# Designing a minibinder against a Thermoprotei DNA repair protein

The target is methylated-DNA--protein-cysteine methyltransferase from Thermoprotei, possibly a single domain of it.

Target sequence: MDEEILYDVLEFIPMGYVTTYKALGKFLGINQRKVAYLLKNNKNPIIVPCHRVVMSNGELGGYTPYGKNFKKSLLESEGVKIVNGKVDKKCIIEDLSLLEKFY

Starting minibinder, 79 residues: SPNKLSPERMKIILERIERRIMEELGSPEEVKKVFRKAGFTPEEVIAFRNPTFTPEEHPILMKKLAKLFIRLIRVLKSQ

Structure prediction before any mutation:
Amino acid sequence: MDEEILYDVLEFIPMGYVTTYKALGKFLGINQRKVAYLLKNNKNPIIVPCHRVVMSNGELGGYTPYGKNFKKSLLESEGVKIVNGKVDKKCIIEDLSLLEKFY
Amino acid sequence: SPNKLSPERMKIILERIERRIMEELGSPEEVKKVFRKAGFTPEEVIAFRNPTFTPEEHPILMKKLAKLFIRLIRVLKSQ
């Protein structure tokens, strides 16, 4: 099912980087709202790094159940640069078909 | 820096990908082709069933697994 595959993809997003709901939706061939729904229902947030998913404009979005402020702190501890509430473009992987290039 | 997946996590993900490709293509030969195109040798596929990796092997296997994942998505989209 798409849920397991979505979660597996997230394990390949390196520390210090994020991807977007749009990039995931495009990569998996599913609706962005379905991506957001599946990430909200993630039952293993320690293992599955759904905090590494942000909006296309760099805004963090929500982080259930811990909240946006915790998501920001977690991303910054991983080396993600956040300026004026938006993730720096250099930290955003917008095309997941290029994911192997991070290895 | 790349994420570190344990050998057990790599095995789980590999088995999930293999199962999903088999479901879509219905042919062990097509599954083997997908694995070969991602850079896996037959020996490497067998090794994942008993996963032990050295630190030197880990980055190479992560790159191959990432390629395999991308190829899985291409298979899913072509259906």
């Amino acid at each position: 099912m798409d849920e397991e595959i979505l979660y597996d993809v997230l394990e390949f997003i390196p520390m210090g980087y994020v991807t977007t709901y749009k990039a995931l939706g495009k990569f998996l061939g599913i609706n962005q709202r379905k991506v957001a729904y599946l990430l909200k229902n993630n039952k293993n947030p320690i293992i599955v790094p759904c905090h590494r998913v942000v909006m296309s404009n760099g805004e963090l979005g929500g982080y259930t159940p811990y909240g946006k402020n915790f998501k920001k702190s977690l991303l910054e501890s991983e080396g993600v640069k956040i300026v004026n509430g938006k993730v720096d473009k250099k930290c955003i992987i917008e095309d997941l078909s290029l994911l192997e290039k991070f290895y | 820096s790349p994420n570190k997946l344990s050998p057990e996590r790599m095995k789980i993900i590999l088995e999930r990908i293999e199962r999903r490709i088999m479901e879509e293509l219905g042919s062990p030969e097509e599954v083997k082709k997908v694995f070969r195109k991602a850079g896996f040798t037959p020996e490497e596929v067998i090794a994942f069933r008993n996963p032990t990796f050295t630190p030197e092997e880990h980055p190479i296997l992560m790159k191959k697994l990432a390629k395999l994942f991308i190829r899985l998505i291409r298979v899913l989209k072509s259906q």

The target site combines aromatic residues (Phe12, Phe27, Tyr103) with acidic ones (Glu4, Asp8, Glu11, Glu100). The binder meets it with its N-terminal loop, helix 1 and helix 4.

Every structure and binding effect described here is predicted by computation, not measured. Each variant changes the working design, meaning the best binder so far, and is compared with it.

## 1. Arg20 to Lys and Ile73 to Val

Arg20 in helix 1 grazes target Ile5, while Ile73 in helix 4 rests on target Phe27. The variant scores above the start and becomes the working design. Lys20 sits against target Ile5, and Val73 keeps the Phe27 contact. Either shorter side chain may fit better, but their effects cannot be separated.

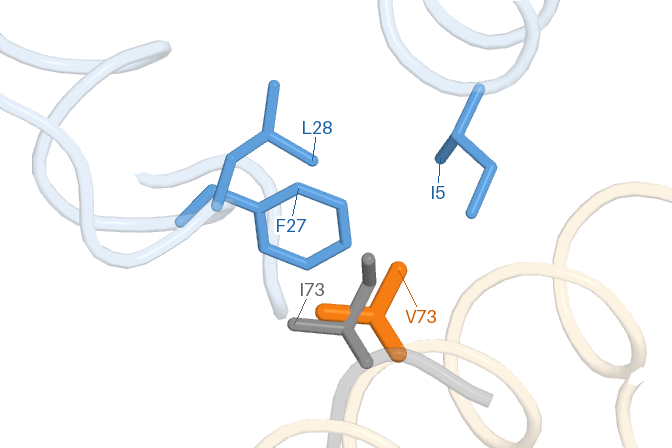
Ile73 to Val, with the old side chain gray, the new one orange, and target Ile5, Phe27 and Leu28 blue. Only one of the repeated predictions is pictured each time, with dashes for its possible hydrogen bonds; a bond that most other predictions lack is treated as absent in the text.

## 2. Phe69 to Leu

In the working design, Phe69 of helix 4 contacts target Asp8 and Val9. Predicted affinity is far higher with leucine, and the change is kept. Leu69 holds both contacts and reaches target Phe12, while the binder's loop gains contacts with target Pro14 and Met15. A smaller hydrophobic side chain probably lets the surfaces settle together better than the rigid ring does.

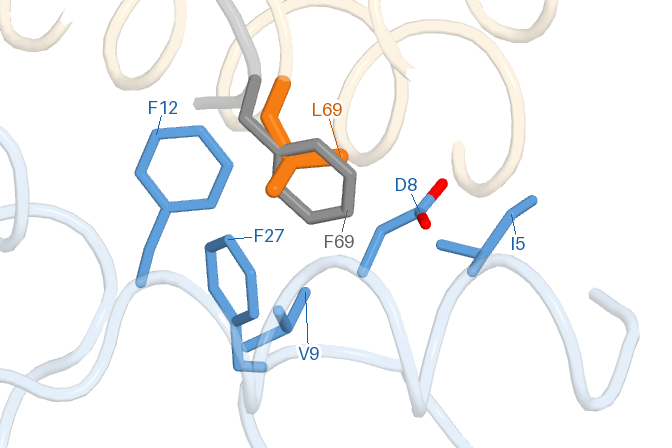
Phe69 to Leu among target Asp8, Val9 and Phe12.

## 3. Asn3 to Gln and Ile13 to Arg

Loop residue Asn3 touches target Pro14 and Met15, hydrogen bonding to the latter's backbone. Ile13 in helix 1 lies against target Asp8 and Phe12. Together the changes greatly underperform in silico. Gln3 loses target Met15, and Arg13 trades target Phe12 for salt bridges with Asp8 and Glu11. The new charge pairs apparently cannot repay the losses.

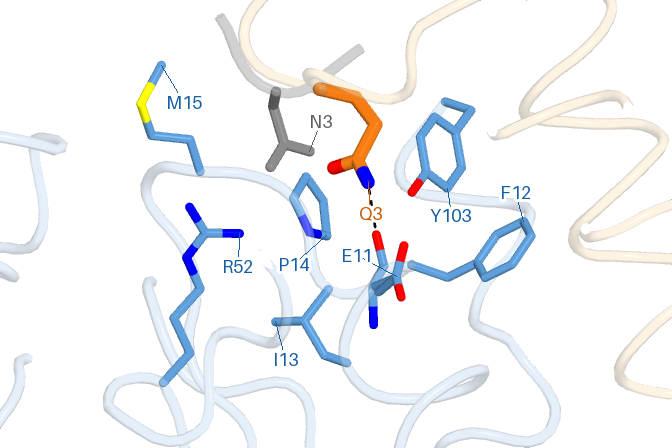
Asn3 to Gln near target Pro14 and Met15.

## 4. Leu5 to Arg

From the loop, Leu5 leans on target Glu11 and Phe12. Arginine is predicted to destabilize the complex severely. It hydrogen bonds to the backbone of target Glu11 but gives up the packing, and neighboring loop contacts also disappear. A hydrophobic residue here likely anchors the loop.

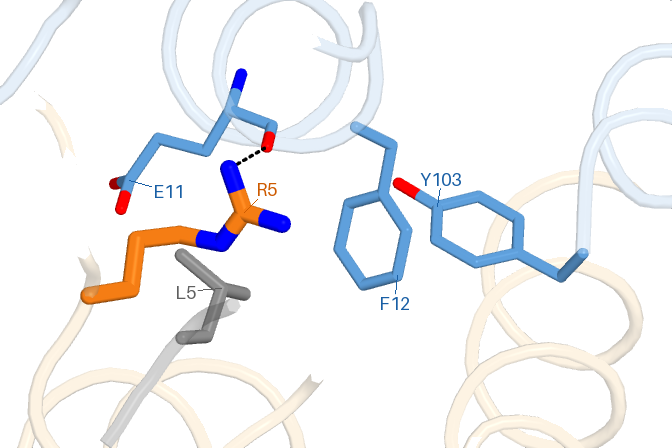
Leu5 to Arg beside target Glu11 and Phe12.

## 5. Lys63 to Glu

Lys63 in helix 4 lies along target Glu100 and Tyr103 and hydrogen bonds to both backbones. This variant scores below the working design. Glu63 retains only the packing against Tyr103. Its carboxylate cannot donate those hydrogen bonds and may be repelled by target Glu100.

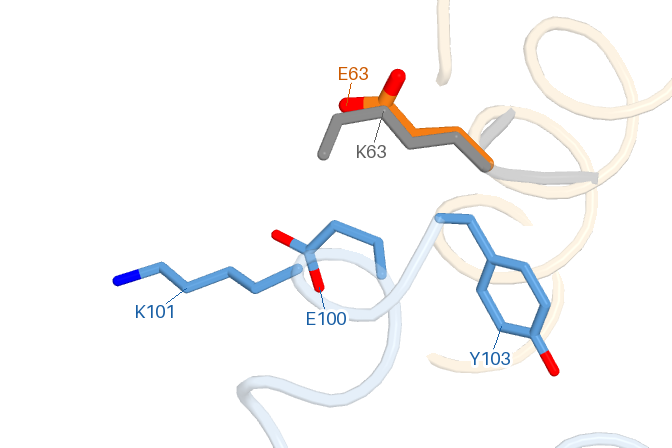
Lys63 to Glu near target Glu100 and Tyr103.

## 6. Lys63 to Leu and Leu65 to Met

In helix 4, Lys63 bonds to the backbone of target Glu100 and Tyr103, and Leu65 touches target Phe12. Predicted affinity is lower for the pair. Both new residues keep their partners, but Leu63 makes no hydrogen bonds. That loss is a plausible cause, though Met65 may contribute.

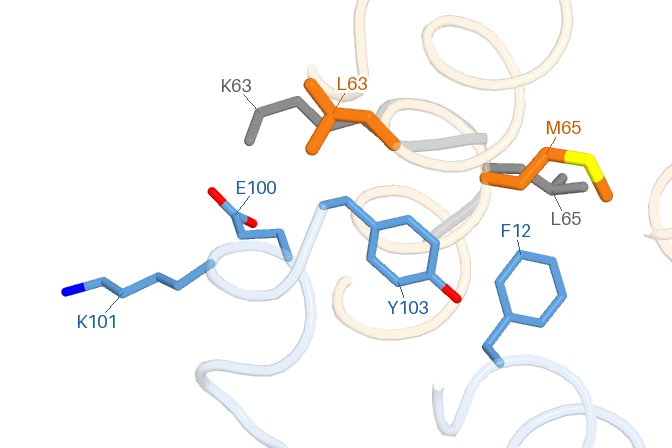
Lys63 to Leu and Leu65 to Met, with target Phe12, Glu100 and Tyr103.

## 7. Met62 to Leu and Lys63 to Tyr

Met62 in helix 4 spans target Phe12 and Tyr103, next to the backbone bonds made by Lys63. The variant underperforms in silico. Leu62 no longer reaches Phe12, and Tyr63 packs without hydrogen bonding. Either loss could matter, as could the loop's reduced contact with the target.

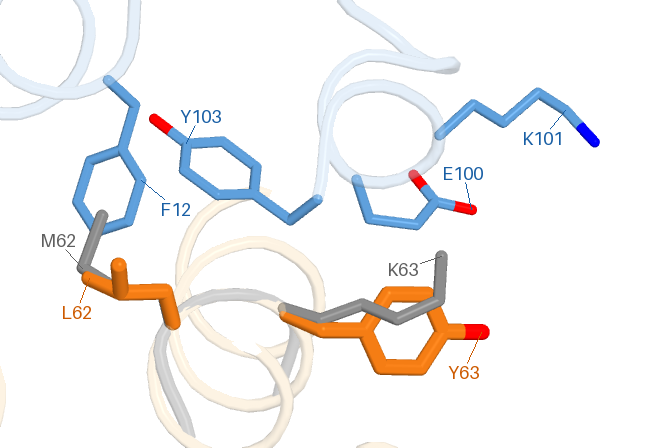
Met62 to Leu and Lys63 to Tyr, with target Phe12, Glu100 and Tyr103.

## 8. Met62 to Arg

Met62, which bridges target Phe12 and Tyr103, now changes alone. Arginine scores far below methionine. It keeps Tyr103 but loses Phe12, and its charge probably suits this aromatic patch poorly.

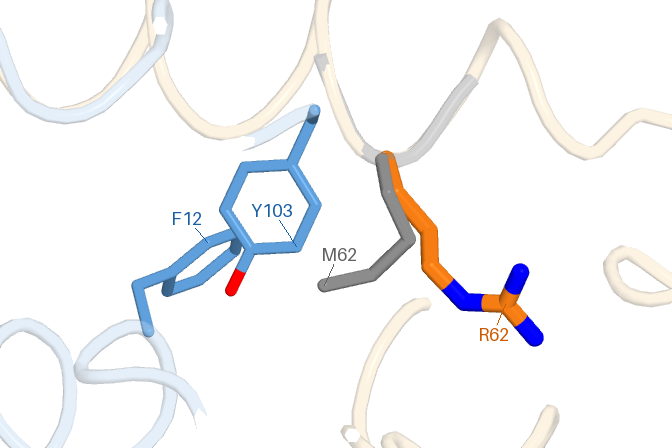
Met62 to Arg beside target Phe12 and Tyr103.

## 9. Leu5 to Ile

Leu5 links the loop to target Glu11 and Phe12. Predicted affinity is about the same, so leucine stays. Ile5 preserves both contacts, suggesting that hydrophobic character counts for more here than exact branching.

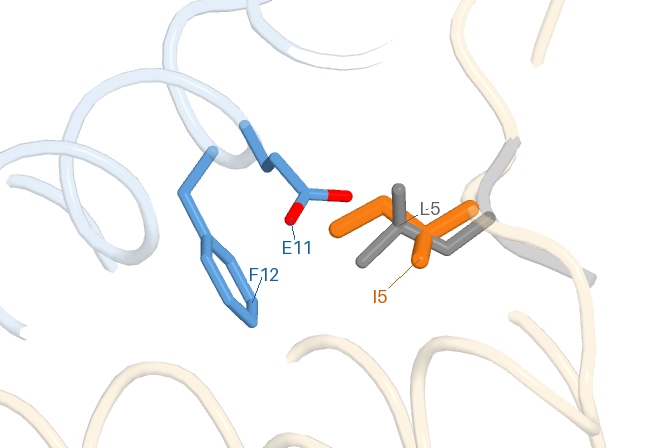
Leu5 to Ile beside target Glu11 and Phe12.

## 10. Leu65 to Ile

Leu65 presses against target Phe12 from helix 4. The change is predicted to destabilize the complex. Ile65 still meets that ring, but binder Leu69 loses target Val9, and the loop loses packing against target Met15. Branching close to the helix backbone may shift how the binder sits.

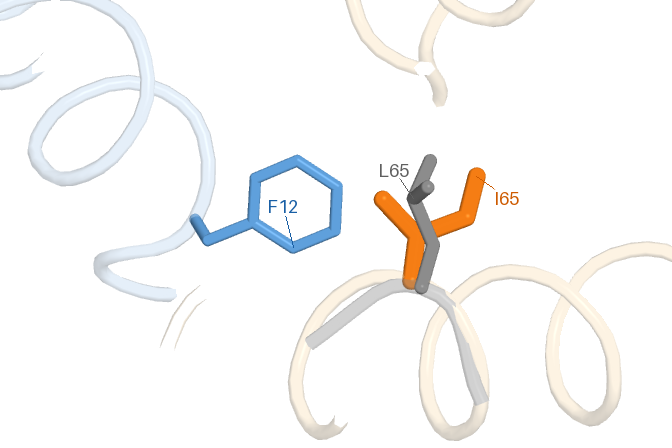
Leu65 to Ile next to target Phe12.

## 11. Ile13 to Leu and Leu72 to Phe

Ile13 contacts target Asp8 and Phe12, while Leu72 in helix 4 only brushes target Ile5. The combination has much lower predicted affinity. Leu13 keeps its partners, and Phe72 packs against target Ile5 as binder Lys20 loses it. The ring may crowd the interface, although neither change is tested alone.

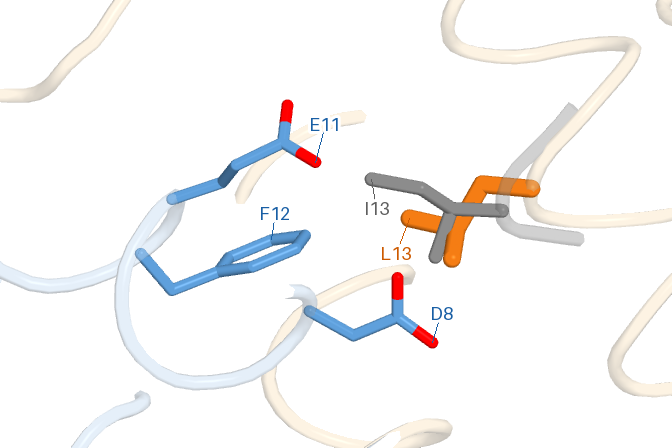
Ile13 to Leu near target Asp8, Glu11 and Phe12.

## 12. Pro2 to Trp

Pro2, at the start of the loop, rests on target Met15. The variant scores about level with the working design and is not kept. Trp2 merely skims target Pro14 and Met15, so its large ring seems to add little.

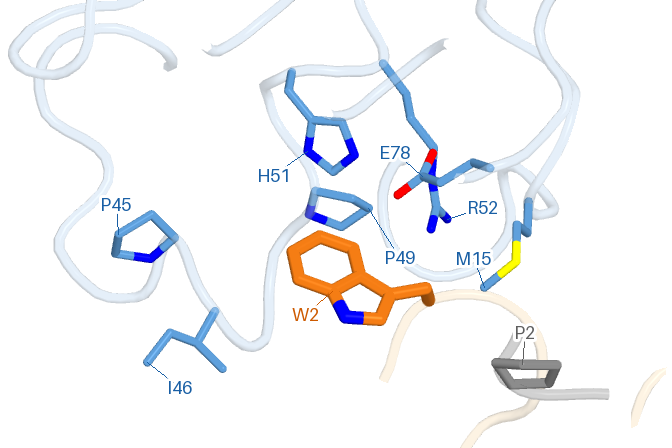
Pro2 to Trp near target Met15, with the old binder overlaid on the new pose.

## 13. Lys67 to Met and Arg74 to Gly

In helix 4, Lys67 contacts target Glu100, and Arg74 lightly touches target Ser97. Predicted affinity is essentially unchanged, and neither change is kept. Met67 maintains its contact, while Gly74 has no consistent partner. Neither positive charge appears essential.

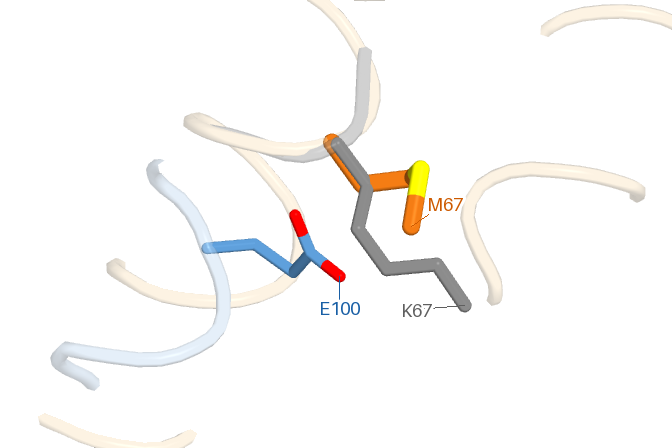
Lys67 to Met beside target Glu100.

## 14. Arg9 to Asn and Ala66 to Asn

Arg9 in helix 1 forms a salt bridge with target Glu11, and Ala66 in helix 4 tucks against target Phe12 and Glu100. This pair scores far below the working design. The modelled arrangement is too uncertain for contacts to explain the result. A lost salt bridge and a polar group in a tight space are both possibilities.

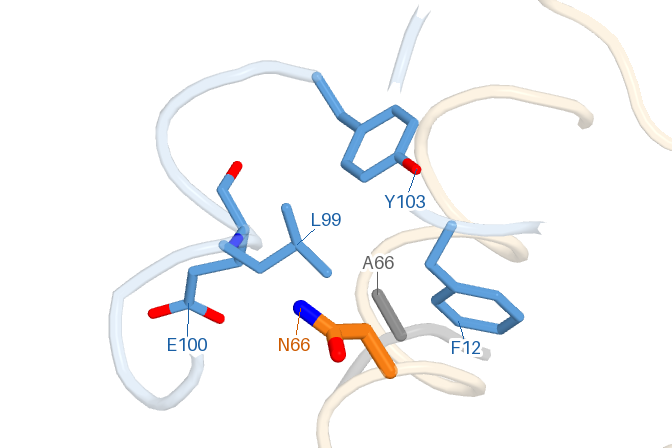
Ala66 to Asn among target Phe12, Glu100 and Tyr103.

## 15. Lys4 to Phe and Arg71 to Leu

Neither Lys4 in the loop nor Arg71 in helix 4 consistently touches the target. The variant outperforms the working design in silico, and both changes carry forward. Phe4 now meets target Tyr103, while Leu71 still has no regular partner. The added aromatic contact is the likelier reason, but no variant isolates it.

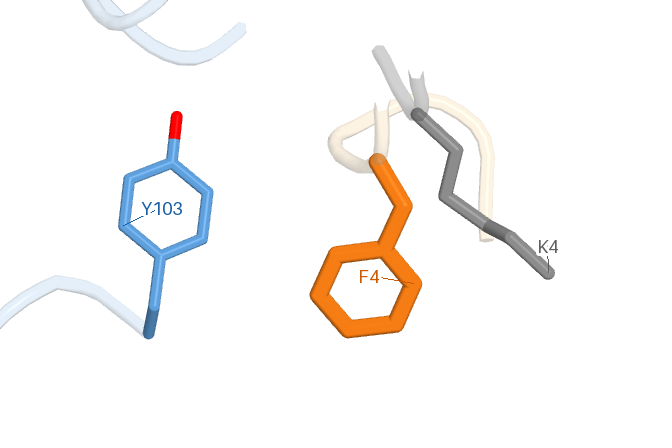
Lys4 to Phe beside target Tyr103.

## 16. Ala66 to Trp and Lys77 to Glu

Ala66 sits against target Phe12 and Glu100. Farther along helix 4, Lys77 touches target Phe27 and Leu28 and hydrogen bonds to the backbone of target Lys26 and Phe27. These changes are predicted to destabilize the complex. Trp66 reaches target Val9, Phe12, Phe27, Leu96 and Leu99, but Glu77 loses the backbone bonds, and binder Lys63 loses its bond to target Glu100. The broader packing apparently fails to offset these losses.

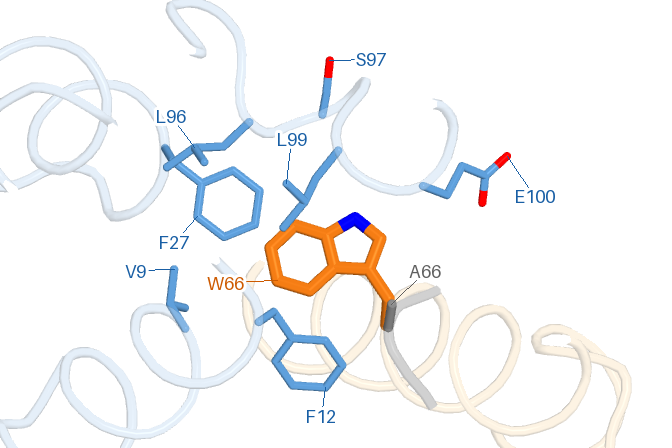
Ala66 to Trp among target Val9, Phe12, Phe27, Leu96 and Leu99.

## 17. Met22 to Leu and Glu24 to Lys

Both helix 1 residues lack a lasting target contact. The variant performs about the same in silico and is not adopted. Neither replacement engages the target, which probably explains the result.

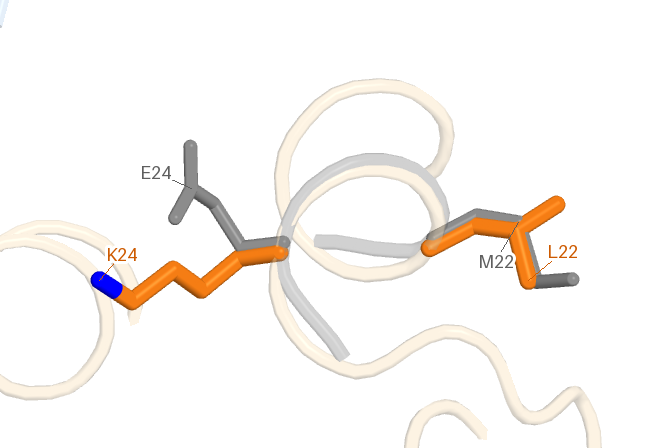
Met22 to Leu and Glu24 to Lys, with no target residue close enough to draw.

## The final design and what the target wants

The best design overall is variant 15, which scores far above the start. It carries Lys4 to Phe, Arg20 to Lys, Phe69 to Leu, Arg71 to Leu and Ile73 to Val.

Final sequence: SPNFLSPERMKIILERIERKIMEELGSPEEVKKVFRKAGFTPEEVIAFRNPTFTPEEHPILMKKLAKLLILLVRVLKSQ

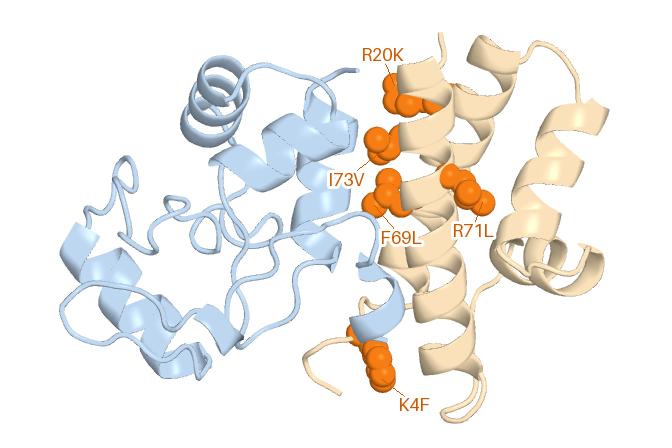
The final complex, with the target pale blue, the binder pale orange and side chains that differ from the start as orange spheres.

The predictions favor a closely fitted hydrophobic cluster around target Phe12, built from binder Leu5, Ile13, Met62, Leu65, Ala66 and Leu69. Shape matters: leucine is strongly preferred to phenylalanine at position 69 and preferred to isoleucine at 65, while position 5 accepts leucine or isoleucine. Nearby, binder Ile70 and Val73 cover target Phe27, and binder Phe4 meets target Tyr103.

Around this core, the favored design uses Asn3, Lys63 and Lys77 to hydrogen bond to the target backbone. Its Arg9, Arg16 and Lys20 pair with acidic residues near the target's N-terminus.

The predictions argue against arginine at binder positions 5 and 62 and glutamate at 63. Paired changes also suggest caution with larger side chains at 66 and 72, and with gaining new contacts at the cost of backbone hydrogen bonds or packing against target Phe12.